# A nanobody against a YybH family protein

The target is a YybH family protein from Actinomycetes.

Target sequence: MSGVTDPATLPGVFADAFNSGDPAAVERLFEPGAVFVTEPGHLVSGAGRRQATGDFLRLGVPIAITLRHSYVSDDIALLIGDFVIAGTGPGGDPVHIEGTATDVARRGADGCWRYVIDNPPGTDR

Starting nanobody, numbered sequentially along the chain: DVQLQASGGGSVQAGGSLRLSCVASQNISIIWSMGWYRQVPGSQRERVALIPGDVTDLAGSVEGRFTISRDNAKNSIYLQMNNLKPEDSAVYYCRAYNGKAYWGQGTQVTVSS

Predicted structure:
């Protein structure tokens, strides 16, 4: 699969990768230096981000994302999307996590857009 | 909704140790992030330690002295506090974030010189 050339499609491509359960597919959508906001006011990067993302993948519960807005300036995009992670998780526990993410993507030299800030808490306090 | 019950506070002399426990009302393996905050009167709550998934992160002021851990079988997280100092005195709160913040009641830690 070629990279993402329209930043407005990135959340859908992410959802597909996430739902495939393939960590490599998910990680290709992030810059190596990308950060993940684990809760309001706190972020992780590098190996910590990869582990945090992997923890969500290991839930085995699908994500659905509806893009609300895409704002693009040059090589920077602000992507606002509503997400739901819902289903049956490990041990049969019900999972329901939802919110409105405010993510940032950047177009690289190869013309492909990747996440640089993954912020599922959005504007939560 | 996630309900949190914190325990393990108390009084100790400087250099001592305490272990805080926090029990959640739902399976912690599916909770986004859990952790410990503390507050002294007149100040905002400050982050002490987080355990989002299997990743741990400690505030610089407690790194090397405190350890956060989880036990999924008991739906619990723990804060092991070693080499306690008077400036560690505070009310400690357990917090879960799972699309929304949930707070436990505080447990007082008092460290005397």
């Amino acid at each position: 699969m070629s990279g993402v050339t329209d930043p407005a499609t990135l959340p859908g491509v992410f959802a597909d990768a996430f739902n495939s359960g393939d960590p490599a597919a998910v990680e290709r959508l992030f810059e190596p230096g990308a950060v993940f906001v684990t809760e309001p006011g706190h972020l992780v990067s590098g190996a910590g981000r990869r582990q945090a993302t992997g923890d969500f993948l290991r839930l085995g519960v699908p994500i659905a994302i509806t893009l609300r807005h895409s704002y693009v300036s040059d090589d920077i995009a602000l992507l606002i999307g509503d997400f739901v992670i819902a289903g049956t998780g490990p041990g049969g526990d019900p999972v329901h996590i939802e919110g409105t993410a405010t993510d940032v993507a950047r177009r690289g030299a190869d013309g492909c857009w990747r996440y640089v800030i993954d912020n599922p808490p959005g504007t939560d306090r | 909704d996630v309900q949190l019950q914190a325990s393990g506070g108390g009084s100790v002399q400087a250099g001592g140790s305490l272990r805080l426990s926090c029990v959640a009302s739902q399976n912690i393996s599916i909770i986004w992030s859990m952790g410990w905050y503390r507050q002294v009167p007149g100040s905002q709550r400050e982050r002490v330690a987080l355990i989002p998934g299997d990743v741990t992160d400690l505030a610089g002021s407690v790194e090397g002295r405190f350890t956060i851990s989880r036990d999924n079988a008991k739906n619990s997280i723990y804060l092991q506090m070693n080499n306690l100092k008077p400036e560690d005195s505070a009310v400690y709160y357990c917090r879960a974030y799972n699309g929304k913040a949930y707070w436990g009641q505080g447990t007082q830690v008092t460290v005397s010189s």

All structures and effects on binding described here are computed predictions, not laboratory measurements.

## CDR2 and CDR3 along the target's 36–42 stretch

The first step, P to Y at position 52 in CDR2, probably leaves the binder holding the target more tightly. The proline rests against target T38, while the tyrosine also reaches target F36, A52 and F56, and binder W32 gains a hydrogen bond to the T38 backbone. An aromatic ring suits this largely nonpolar patch, though relief from proline's backbone constraint could also be responsible. This variant becomes the running best.

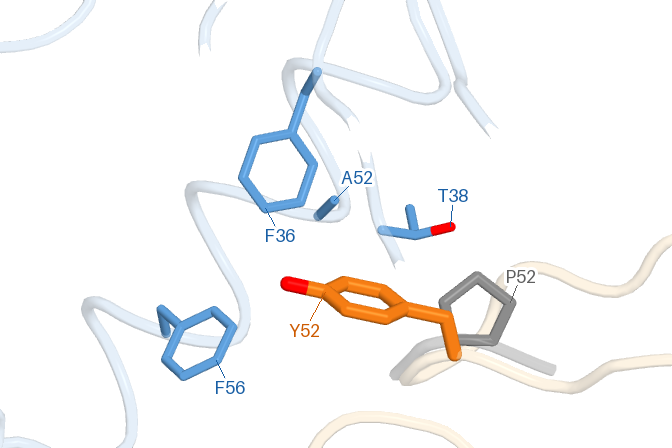
P to Y at position 52 beside target F36, T38, A52 and F56, with the old side chain gray, the new one orange and target residues blue. The close-ups each come from a single predicted structure, whose polar contacts are dashed; the text counts only contacts that most of the models share.

The next step pairs L to A at position 50 with Y to F at position 52, and the predicted interaction is essentially unaffected. In CDR2, the alanine keeps the leucine's contact with target H42 but gives up target E39. The phenylalanine covers the same patch as the tyrosine, which suggests that the hydroxyl is dispensable, although the paired substitutions could mask each other. Neither is kept.

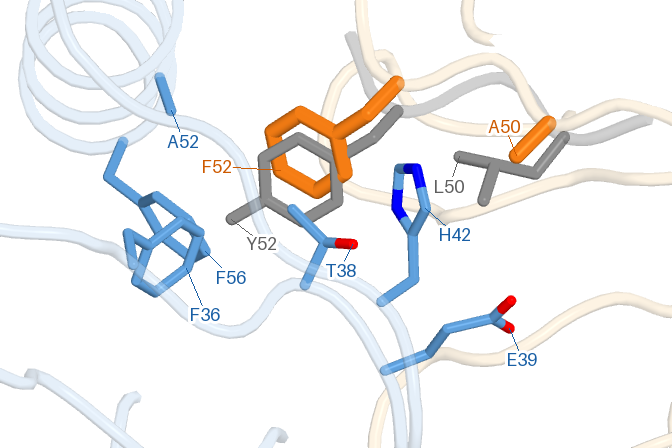
L to A at position 50 and Y to F at position 52, with target F36, T38, E39, H42, A52 and F56.

Introducing Y to K at position 97, in CDR3, sharply lowers the predicted affinity. The tyrosine lies against target E39, P40, P121 and D124 and hydrogen-bonds to D124. The lysine only grazes E39 and P40, and the binder shifts on the target. Despite the nearby acids, a flexible, positive chain seems a poor replacement for a flat ring against prolines. Y97 stays.

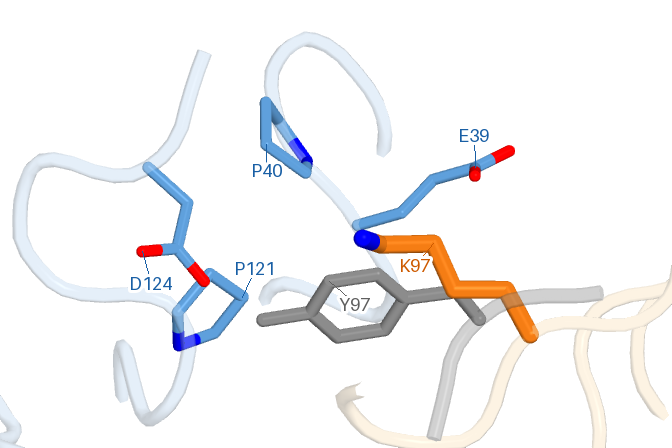
Y to K at position 97, with target E39, P40, P121 and D124.

With Y to R at position 52, the computed affinity holds about steady. The arginine retains target T38 and A52, loses F36 and F56, and forms a salt bridge with target D55. Binder I30 and I31 also come into contact with that aspartate. These gains may offset the lost aromatic packing, and the running best keeps Y52.

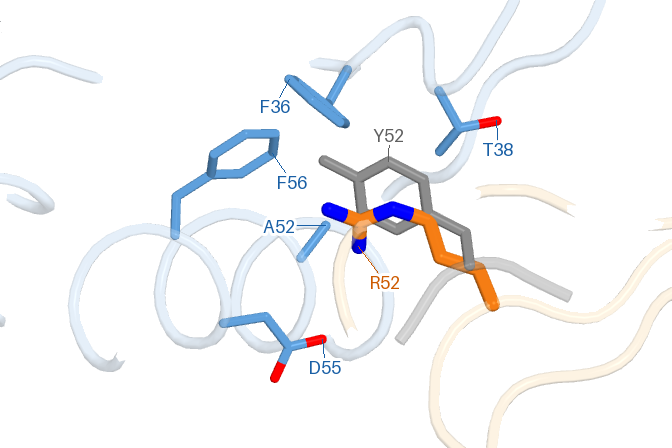
Y to R at position 52, with target F36, T38, A52, D55 and F56.

## CDR1 near target D93 and V95

When it comes to I to L at position 30, predicted binding gets worse. Both side chains touch target D93 and V95, so the local contacts do not explain the result. The losses lie elsewhere: binder N27 leaves target D93, binder N98 leaves target I97, and binder R95 loses its hydrogen bond to the backbone of target R125. The altered branching may disturb how the loops sit, and I30 is retained.

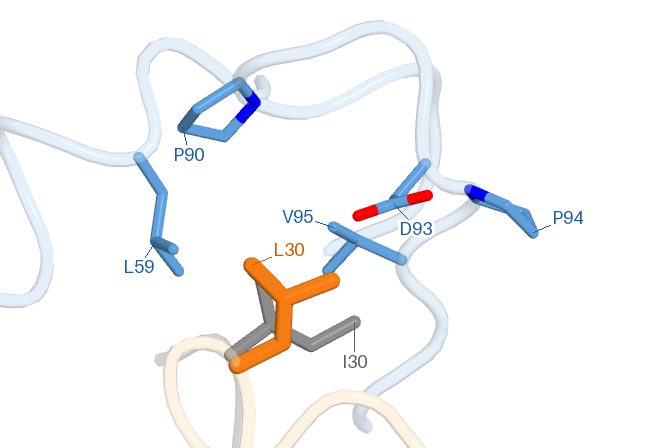
I to L at position 30, with target L59, P90, D93, P94 and V95.

## Around target E39 and P40

The substitution modeled next is R to K at position 95, in CDR3, and it appears to leave binding much as it is. In the running best, the arginine hydrogen-bonds to the backbone of target R125, whereas the lysine forms a salt bridge with target E39. Either positive side chain seems able to find a partner here. R95 remains.

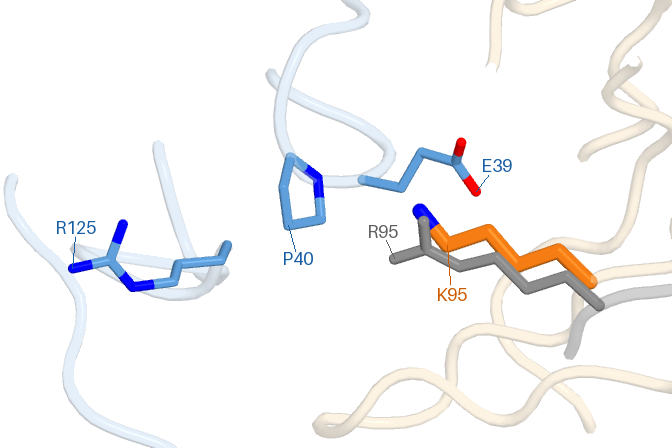
R to K at position 95, with target E39, P40 and R125.

Combining Y to Q at position 52 with Y to K at position 97 probably leaves the binder holding the target far less tightly. Both rings are gone, one from the patch around target F36 and one from beside target P40, and the model cannot place the binder reliably. The lysine alone already carries a large predicted penalty, so the glutamine's effect cannot be judged. Both are discarded.

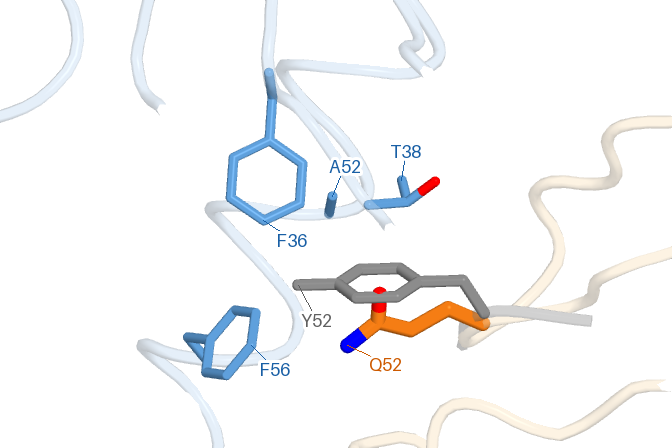
Y to Q at position 52, with target F36, T38, A52 and F56.

With V replacing Y at position 97, the predicted interaction suffers badly. No dependable binding geometry emerges, so there are no new contacts to read. Valine is presumably too short to span target P40 and P121, and it cannot hydrogen-bond to target D124. Nonpolar character alone seems insufficient, and the tyrosine stays.

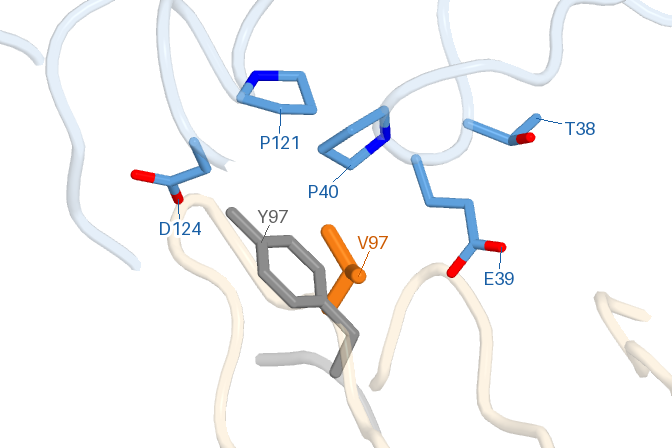
Y to V at position 97, with target T38, E39, P40, P121 and D124.

Introducing S to H at position 33, in CDR1, greatly lowers the expected affinity. The serine sits against target E39 and hydrogen-bonds to it, while the histidine variant has no trustworthy placement. Histidine can also form hydrogen bonds, so a likely problem is bulk in a space that fits only a small side chain. S33 is kept.

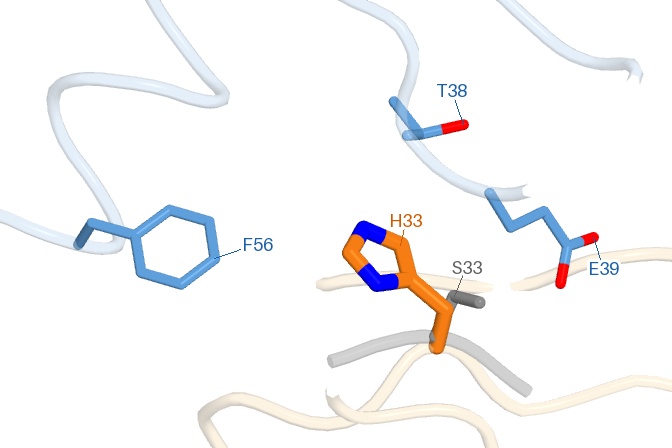
S to H at position 33, with target T38, E39 and F56.

With Y to W at position 97, the computed affinity falls, though less steeply than with lysine or valine. Tryptophan preserves the contacts with target E39, P40, P121 and D124 but lacks the hydrogen bond to D124. Binder R95 also loses its bond to the target R125 backbone. This suggests that a ring supplies much of what the site needs and that tyrosine's hydroxyl or closer fit adds to it. The running best is unchanged.

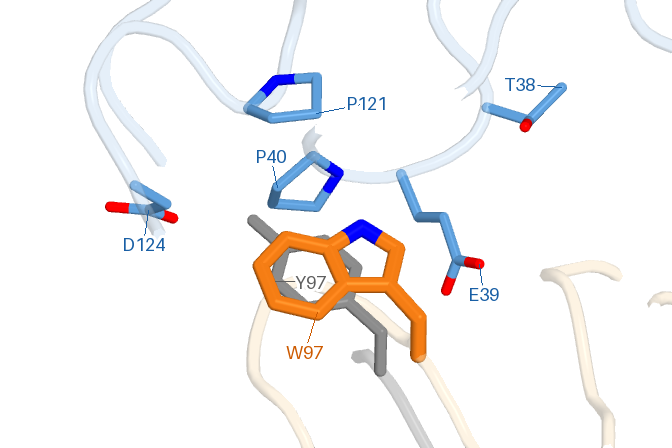
Y to W at position 97, with target T38, E39, P40, P121 and D124.

For R to Q at position 95, predicted binding gets worse. The glutamine hydrogen-bonds to target E39 instead of the target R125 backbone, and binder Y97 no longer rests against target D124. Since lysine is tolerated and neutral glutamine costs something, positive charge probably matters near these acidic residues. The arginine stays.

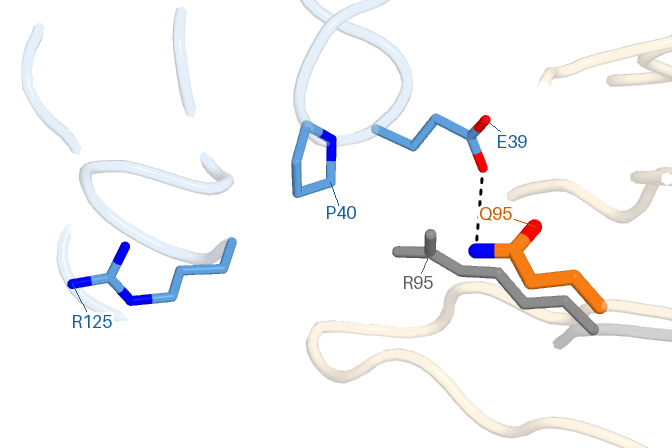
R to Q at position 95, with target E39, P40 and R125.

Modeled next is Y to D at position 97, which appears to impair binding severely. The complex is too uncertain for contacts to be assigned. Aspartate removes the ring and would put a negative charge near target E39 and D124, so lost packing and repulsion are both plausible causes. Y97 is again retained.

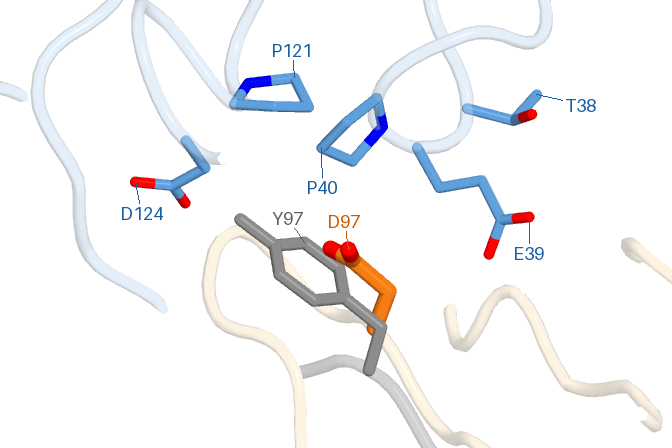
Y to D at position 97, with target T38, E39, P40, P121 and D124.

## CDR3 beside target E98

Probably, G to H at position 99 leaves the binder holding the target about as tightly. The glycine makes only glancing contact with target I97, E98 and D124, whereas the histidine lies against E98 and hydrogen-bonds to its backbone. Meanwhile, CDR1 gains contact with target F56 and L59 but loses target D93, V95 and the bond to the T38 backbone. The exchanges seem to cancel, and G99 remains.

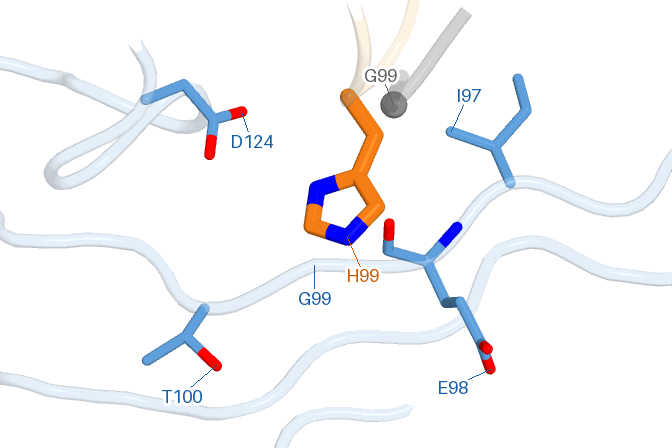
G to H at position 99, with target I97, E98, G99, T100 and D124.

## CDR1 and CDR2 along the target's 51–59 helix and H42

With S to K at position 29 and Y to V at position 52 together, the predicted interaction is largely unaffected. The CDR1 lysine, like the serine, only brushes target L59. The valine touches just target T38, and binder W32 now leans on that residue too. Unless the lysine compensates in some unseen way, the tyrosine's wider reach is not essential, and the first step's gain may owe something to removing proline. Neither substitution is adopted.

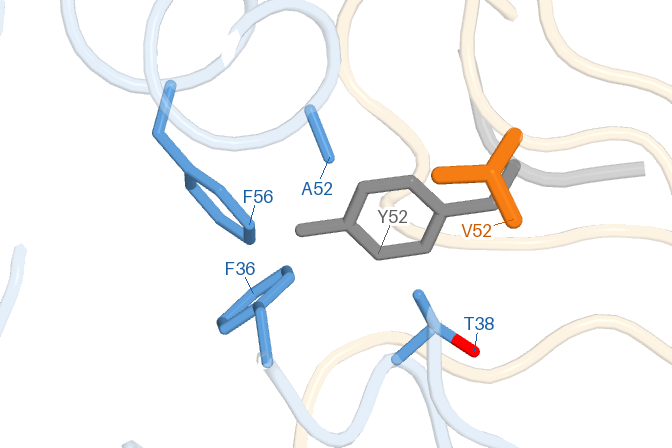
Y to V at position 52, with target F36, T38, A52 and F56.

Introducing I to V at position 31, in CDR1, raises the predicted affinity. The isoleucine has no consistent partner, but the smaller valine settles against target D55, F56 and L59. Binder I30 moves from target V95 to target D55, and binder V55 meets target V44, while binder W32 loses target F56 and its bond to the T38 backbone. The shorter side chain may let the loop sit more snugly on the helix, although isoleucine reaches this surface in some other variants. V31 joins Y52 in the running best.

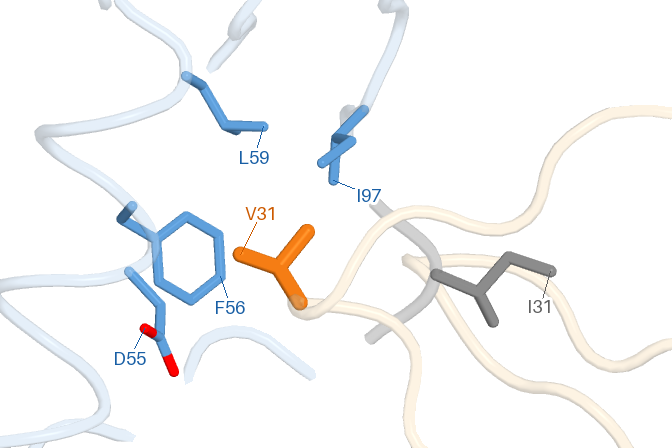
I to V at position 31, with the old binder laid onto the new pose and target D55, F56, L59 and I97 drawn.

With I to R at position 30 and V to D at position 55, the computed affinity rises. The arginine keeps the isoleucine's contact with target D55 and adds a salt bridge to it. In CDR2, the binder's new D55 stays against target V44 and adds a hydrogen bond to target H42, while framework R47 loses contact with that histidine. Each substitution supplies a complementary polar partner, but this step cannot divide the credit. Both enter the running best.

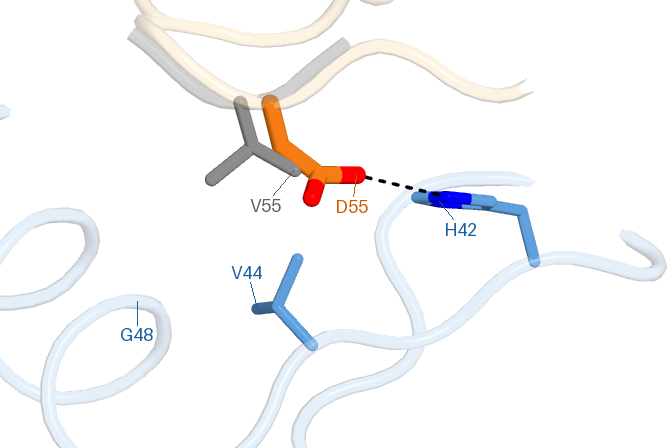
V to D at position 55, with target H42, V44 and G48.

When it comes to the reversal, R to I at position 30, predicted binding gets worse. The isoleucine still touches target D55, but the salt bridge disappears. This isolates a contribution from the arginine, most likely through charge pairing, and leaves open how much binder D55 adds. R30 stays.

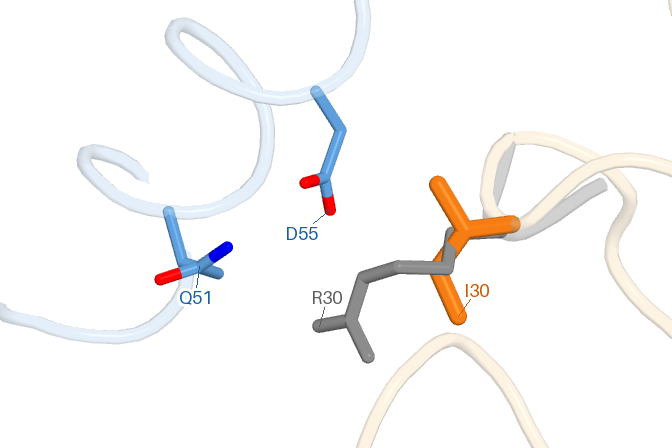
R to I at position 30, with target Q51 and D55.

## What the target wants from a binder

The best design overall carries I to R at position 30, I to V at position 31, P to Y at position 52 and V to D at position 55. It is predicted to bind far better than the starting nanobody, and its interface is modeled with confidence.

Final sequence: DVQLQASGGGSVQAGGSLRLSCVASQNISRVWSMGWYRQVPGSQRERVALIYGDDTDLAGSVEGRFTISRDNAKNSIYLQMNNLKPEDSAVYYCRAYNGKAYWGQGTQVTVSS

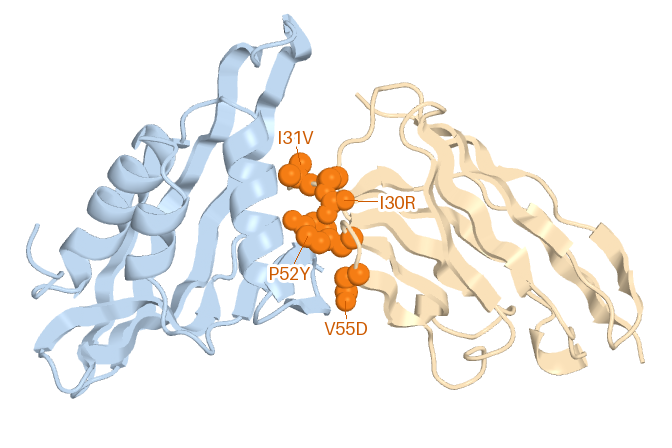
The final complex, with the target pale blue, the binder pale orange and the side chains that differ from the start as orange spheres.

The predictions favor a binder organized around target E39 and P40. Tyrosine at binder position 97 covers these residues and target P121 while hydrogen-bonding to target D124, and it outperforms every replacement tried. Position 33 appears to need a small hydrogen-bonding residue such as serine, and position 95 a positive one, either arginine or lysine. In the final model, binder R95 and framework R47 form salt bridges with target E39, and framework Y37 hydrogen-bonds to it, though the framework positions are untested.

Along the target's helix, the predictions favor arginine at binder position 30 to pair with target D55, and compact valine at position 31 against target F56 and L59. Position 52 prefers tyrosine to proline but otherwise looks permissive, accepting arginine alone and phenylalanine or valine in paired substitutions. Aspartate at binder position 55 is compatible with target H42 and V44, although its separate benefit is unestablished.

The changes that the predictions most strongly disfavor are removing the ring at binder position 97 and placing bulky histidine at position 33. Tryptophan at 97, neutral glutamine at 95 and leucine or isoleucine at 30 are also best avoided.